# Mutating a nanobody against an archaeal protein tyrosine phosphatase

Target phosphatase: MVKRILFVCSGNIHRSPTAAKMFKDRKGFEVRSAGTSFGVLNPVGAELIRWADKIFVMEEEHREIIVRRYPEAALKITVLGIEDNYYRDDPQLKAILKEKLESYFNSQ

Starting nanobody: QLQLVESGGGLVQAGGSMRLSCAASGSIISDVMGWHRQAPGKQRELVAAIYEEQAGYDDSVKGRFTISRDNTKNTVYLQMNSLKVEDTAVYYCARIELGGGIKIYWGQGTQVTVSS

A model of the two together, with the target as the first chain:
């Protein structure tokens, strides 16, 4: 019943936590965020990959990093195409995330 | 046009083994290759996937099934051991092209029936 959504960027500091915060209270969804870079506090790993029903990554490189380690996740991943140009909760980042994701969260 | 042809399915007793093959008409070296299955009245579900040297499995088959590939033959294999009645399904080979939008190519499927 609840759809589990994972947002991924490199550092898990700005882009993916902003996305997770924006959508965490949407009915029917459970949302988390993670990072691909070495040393992040909440790294992408087997448990999160198995947990997620859908994975939104910010850039194509994030998809390639995940699929190289977890090829079973390939069909769960959508690339949003959001560059590392924004701070956490940046109003411009929020506007882009809303534009790209609102229909997904409303159609479920 | 890339084609995927599965073979190796059939009837097997529980506890037995079976090997599925999926021959592609073109190169698969840059693709995610996988096996999915669909039992009657259920949704098609992932079984295993392989990209380069890395394989991943659904928890229900981990330790029993092994996916492998031979890039020189453009062929992907699924070795199925310790088969259970619950493994009965049509097994589909999948080729997933990455980049831009994802494109998925499916084989015709091969029936695997596990009898008790």

The target site is helical, with nonpolar Val67, Pro71, Ala74 and Leu75 among charged Arg50, Arg63, Glu64, Arg68, Arg69 and Glu72. Below, residues belong to the nanobody unless marked as the target's, and numbering is sequential rather than by an antibody scheme.

All structures and binding effects here are computed, not measured. Each design mutates the baseline, the best nanobody so far, which is initially the starting sequence.

## Design 1

Q: In the model, do p.Gly56Arg and p.Ile102Asp tighten or loosen the complex?

A: They loosen it greatly, leaving no reliable pose. In the baseline, Gly56 in CDR2 grazes target Pro71 and Glu72, and Ile102 in CDR3 rests against target Arg63. Both mutations offer complementary charges, but crowding or lost nonpolar contact may outweigh them.

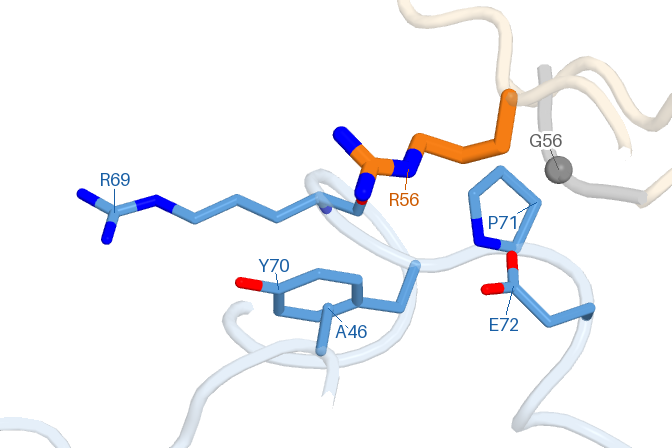
The p.Gly56Arg site near target Pro71 and Glu72, with the old residue gray, the new orange and the target blue. Here and below, any dashes link polar atoms that lie close in one sampled model; a bond that most other predictions lack is treated as absent in the text.

## Design 2

Q: Is binding preserved with p.Ala55Leu, p.Gly100Gln and p.Ile102Tyr?

A: No, predicted binding drops sharply. Originally, Ala55 lies by target Pro71, and Gly100 and Ile102 by target Arg63. All three grow, so bulk may explain the uncertain docking.

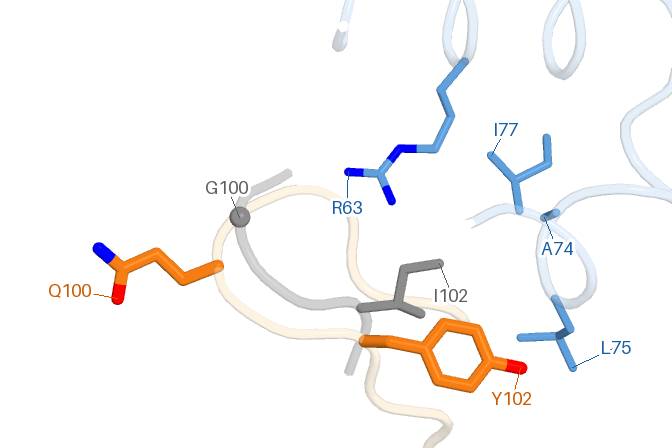
Mutations p.Ile102Tyr and p.Gly100Gln, overlaid on the earlier pose near target Arg63 and Leu75.

## Design 3

Q: Should I prioritize p.Gly100Arg with p.Ile102Tyr?

A: No, predicted binding falls steeply, and no dependable complex emerges. Arginine brings positive charge toward target Arg63, while tyrosine's ring may not fit where isoleucine does.

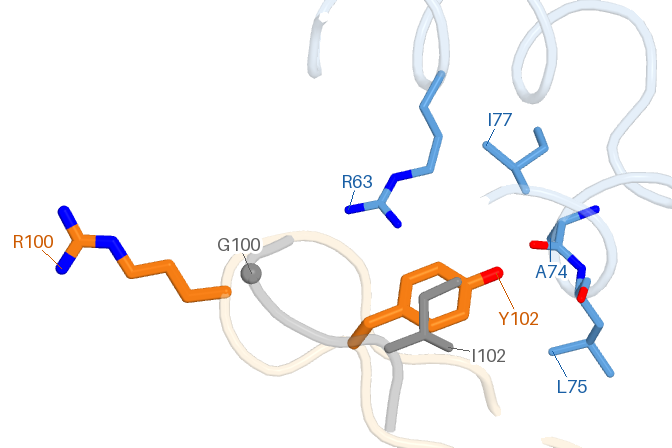
Mutations p.Ile102Tyr and p.Gly100Arg, overlaid on the earlier pose near target Arg63 and Leu75.

## Design 4

Q: Do p.Ile96Val and p.Ile104Leu leave binding unchanged?

A: No, modelled binding goes far down, with no trustworthy pose. Both CDR3 isoleucines sit against target Leu75. The replacements remain hydrophobic, which suggests that length and branching matter here.

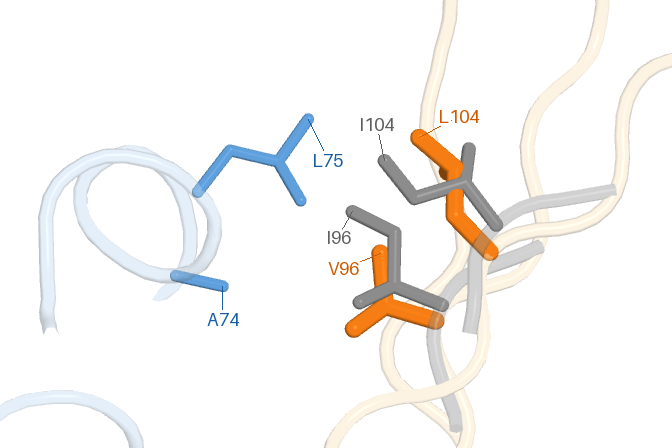
Mutations p.Ile96Val and p.Ile104Leu with target Ala74 and Leu75.

## Design 5

Q: Do p.Ala55Thr, p.Gly100Arg and p.Lys103Arg tighten or loosen the modelled complex?

A: They loosen it. Thr55 adds only a glancing touch on target Glu72, Arg100 loses glycine's faint contact with target Arg63, and position 103 still has no steady partner. Elsewhere, Tyr51 stops packing against target Val67, a possible cause.

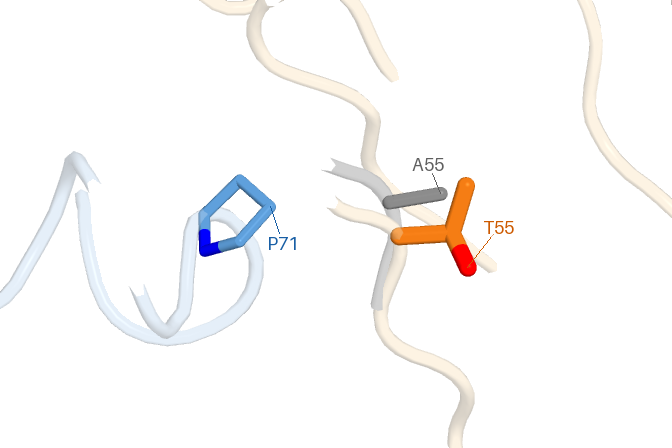
Mutation p.Ala55Thr with target Pro71.

## Design 6

Q: Is binding preserved with p.Ala49Trp, p.Ile50Tyr and p.Tyr57Lys?

A: No, it is predicted to be much reduced, and the pose becomes uncertain. In the baseline, Ala49 nestles against target Pro71 and Glu72, which Ile50 and Tyr57 respectively skim. Tryptophan may overfill that space, though its effect is not isolated.

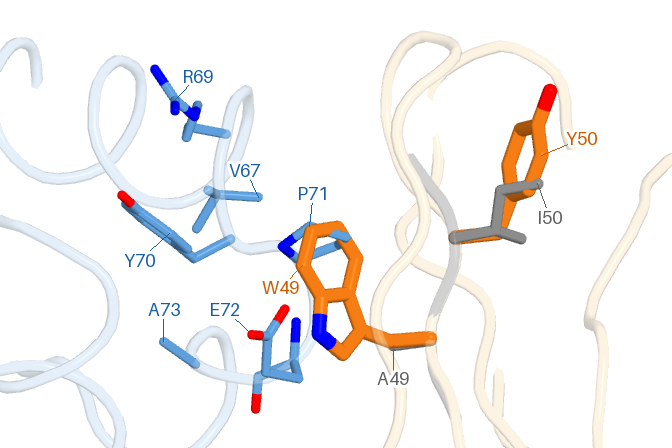
Mutations p.Ala49Trp and p.Ile50Tyr, overlaid on the earlier pose near target Pro71 and Glu72.

## Design 7

Q: Should I prioritize p.Gln54Tyr, p.Gly56His and p.Tyr57Arg?

A: No, expected binding falls heavily, without a convincing pose. Gln54 normally lies across target Arg68, Arg69 and Pro71, while Gly56 and Tyr57 brush target Glu72. Rigid rings at 54 and 56 may spoil this close approach.

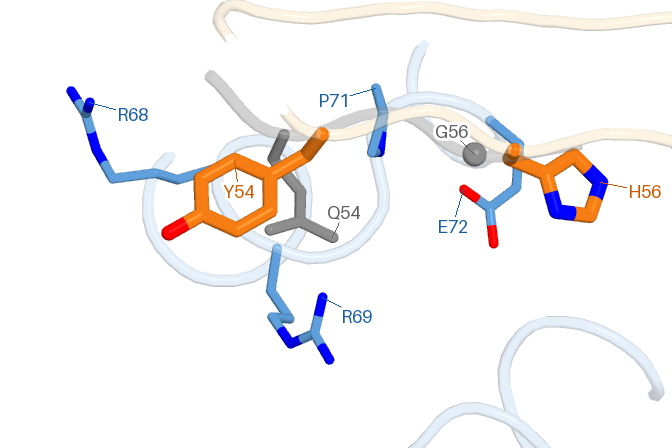
Mutations p.Gln54Tyr and p.Gly56His with target Arg68, Arg69, Pro71 and Glu72.

## Design 8

Q: Do p.Gly56Leu, p.Ile96Met and p.Ile104Leu leave binding unchanged?

A: No, computed binding plunges, and the nanobody cannot be placed reliably. Both isoleucines against target Leu75 change shape, and Gly56 gains bulk beside target Pro71. Either disturbance could be responsible.

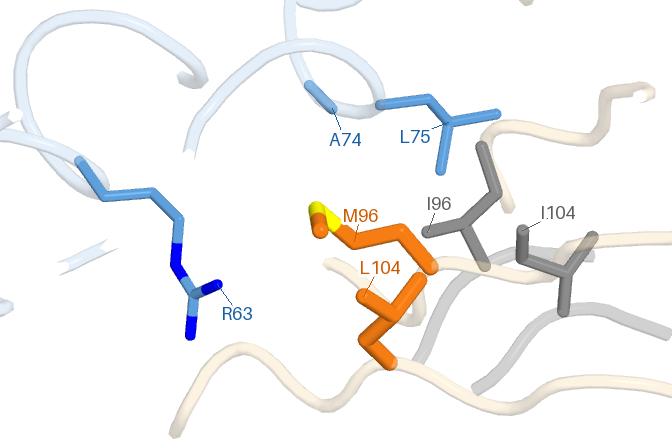
Mutations p.Ile96Met and p.Ile104Leu with target Arg63, Ala74 and Leu75.

## Design 9

Q: Do p.Val32Ile, p.Ile50Pro and p.Tyr57His tighten or loosen the predicted complex?

A: They loosen it severely, leaving the docking unresolved. In the baseline, Val32 in CDR1 meets target Ala74, while Ile50 and Tyr57 make only marginal contact. Proline removes a backbone hydrogen-bond donor and may distort the strand bearing Ala49 and Tyr51.

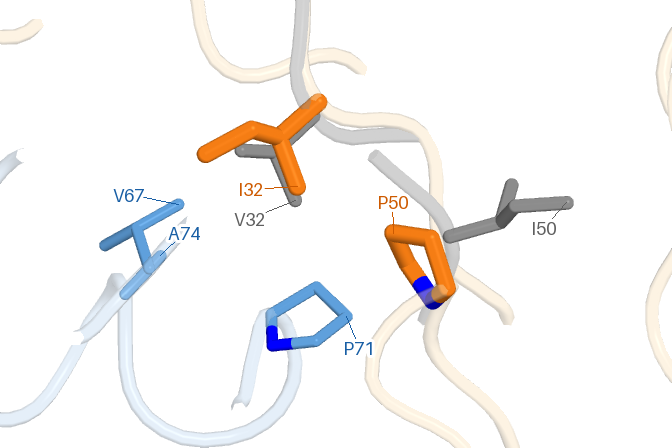
Mutations p.Val32Ile and p.Ile50Pro, overlaid on the earlier pose near target Val67, Pro71 and Ala74.

## Design 10

Q: Is binding preserved with p.Glu52Gln, p.Ala55Gly and p.Gly100Pro?

A: Preserved and improved in the prediction, so this becomes the baseline. Glu52's salt bridge to target Arg68 gives way to light contact with target Glu64 and Arg68. Positions 55 and 100 still just graze target Pro71 and Arg63, respectively. These contacts do not explain the gain, although proline might stiffen CDR3 usefully.

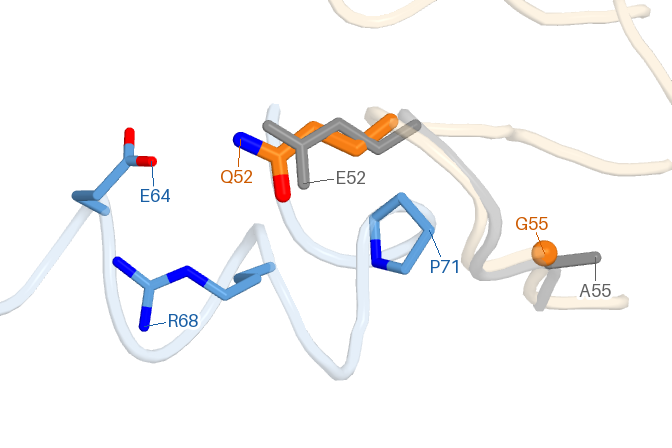
Mutations p.Glu52Gln and p.Ala55Gly with target Glu64, Arg68 and Pro71.

## Design 11

Q: Should I prioritize p.Tyr57Ile, p.Ile102Glu and p.Ile104Asn?

A: No, predicted binding falls far, with no credible pose. In the baseline, Tyr57 skims target Glu72, while Ile102 brushes target Leu75 and Ile104 presses against it. Polar replacements probably suit that hydrophobic patch poorly.

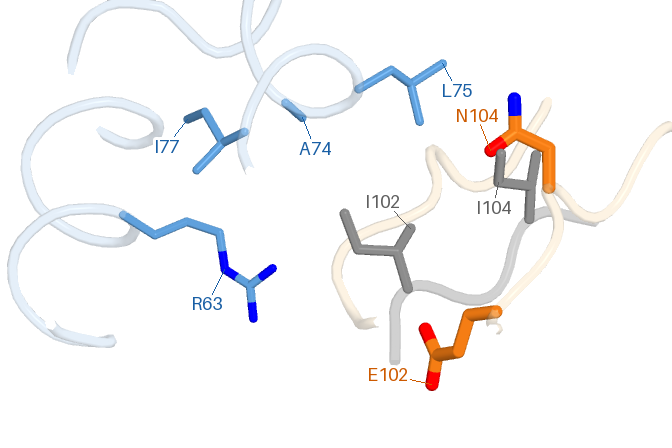
Mutations p.Ile102Glu and p.Ile104Asn, overlaid on the earlier pose near target Arg63 and Leu75.

## Design 12

Q: Do p.Ile29Ser and p.Gly101Ile leave binding unchanged?

A: No, modelled binding goes up, and both join the baseline. Neither position touches the target steadily, before or after. However, Leu98 gains packing against target Arg63 and Val67, suggesting an indirect benefit through loop shape.

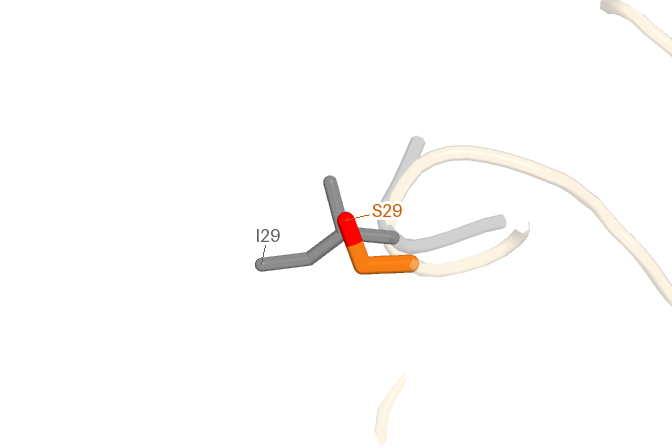
Mutation p.Ile29Ser, with no target residue near enough to draw.

## Design 13

Q: In the model, do p.Tyr57Asp, p.Gly99Glu and p.Ile104Pro tighten or loosen the complex?

A: They loosen it greatly. Gly99's backbone hydrogen bond to target Arg63 disappears, and Glu99 lies against target Glu60, where like charges probably repel. Asp57 still grazes target Glu72, and Pro104 still meets target Leu75. Packing of Gln54 on target Pro71 and Leu98 on target Arg63 is lost, and gains such as a Gln52 hydrogen bond to target Arg68 do not compensate.

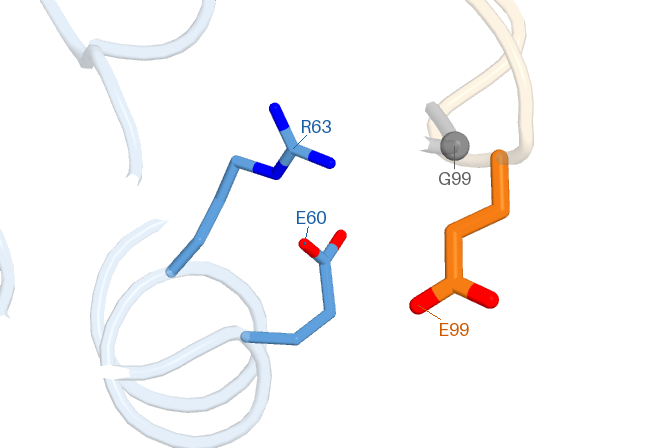
Mutation p.Gly99Glu with target Glu60 and Arg63.

## Design 14

Q: Is binding preserved with p.Ser30Lys, p.Asp31Tyr and p.Ile102Val?

A: Yes, predicted binding improves, and all three join the baseline. Positions 30 and 31 remain without steady target contact. The smaller Val102 keeps light contact with target Arg63 and Leu75 but no longer reaches target Ala74 or Ile77. The contacts leave the improvement unexplained.

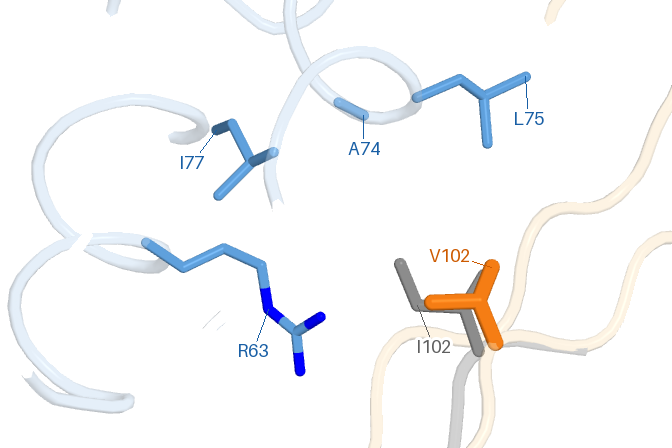
Mutation p.Ile102Val with target Arg63, Ala74, Leu75 and Ile77.

## Design 15

Q: Should I prioritize p.Ile50Val, p.Leu98Glu and p.Val102Tyr?

A: No, expected binding drops steeply, and the pose is unreliable. Ile50 and Val102 touch the target only lightly, but Leu98 lies against target Arg63 and Val67. Glutamate may sacrifice that nonpolar packing, and tyrosine at 102 may again be too large.

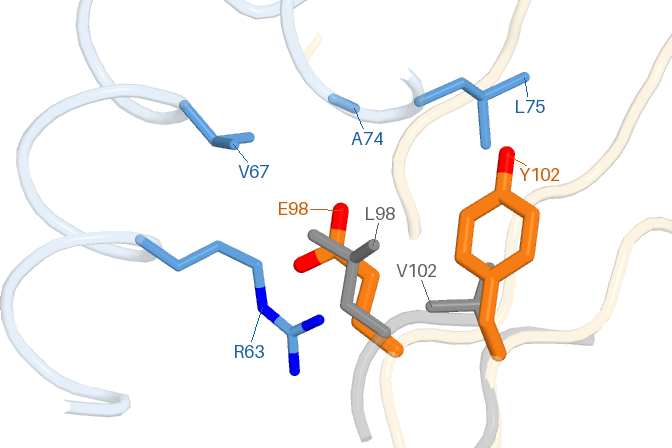
Mutations p.Leu98Glu and p.Val102Tyr, overlaid on the earlier pose near target Arg63, Val67 and Leu75.

## Design 16

Q: Do p.Tyr51Thr and p.Gly99Gln leave binding unchanged?

A: No, computed binding goes far down. Thr51 retains packing with target Val67, Arg68 and Pro71 and hydrogen-bonds to that arginine's backbone, but loses tyrosine's hydrogen bond and packing with target Glu64. Gln99 trades the backbone bond to target Arg63 for a hydrogen bond and packing with target Glu60.

Elsewhere, Val32 slips off target Ala74 and Gln54 off target Arg68. These losses apparently outweigh a new Glu53 salt bridge to target Arg68 and a Leu98 backbone bond to target Arg63.

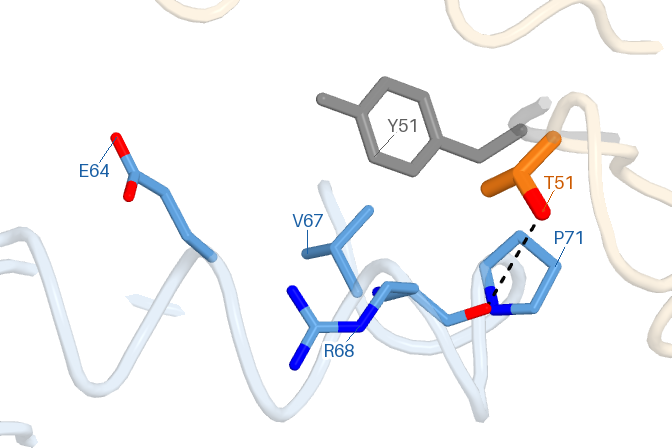
Mutation p.Tyr51Thr with target Glu64, Val67, Arg68 and Pro71.

## What the target wants

Design 14 is the best overall, with far better predicted binding than the start and a confidently modelled interface. It carries p.Ile29Ser, p.Ser30Lys, p.Asp31Tyr, p.Glu52Gln, p.Ala55Gly, p.Gly100Pro, p.Gly101Ile and p.Ile102Val.

Final nanobody: QLQLVESGGGLVQAGGSMRLSCAASGSISKYVMGWHRQAPGKQRELVAAIYQEQGGYDDSVKGRFTISRDNTKNTVYLQMNSLKVEDTAVYYCARIELGPIVKIYWGQGTQVTVSS

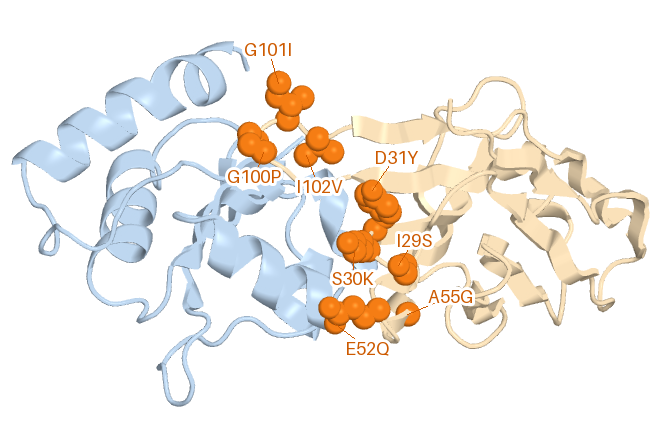
The whole final complex, with the target pale blue, the nanobody pale orange and side chains that differ from the start as orange spheres.

The predictions favor closely fitting nonpolar side chains: Ile96 and Ile104 on target Leu75, Leu98 on target Arg63 and Val67, Val32 on target Ala74, and small Ala49 on target Pro71. They also favor Tyr51, which spans target Val67, Arg68 and Pro71 while bonding to target Glu64, along with Gln54 against target Arg68, Arg69 and Pro71, and Gly99, whose backbone bonds to target Arg63. From the framework, Leu46 meets target Glu72, and Asp59 pairs with target Arg50 despite the nanobody's similarly positive Lys62 nearby.

Predicted gains come from mutations around this core, and the starting salt bridge at position 52 is dispensable. The predictions argue against bulk at 49, 55 or 56, acidic or aromatic residues at 102, acid at 98 or 99, and reshaping the isoleucines at 96 and 104. Every design replacing Tyr57 also fares badly. Because the mutations always come in groups, each preference for a single position remains an inference.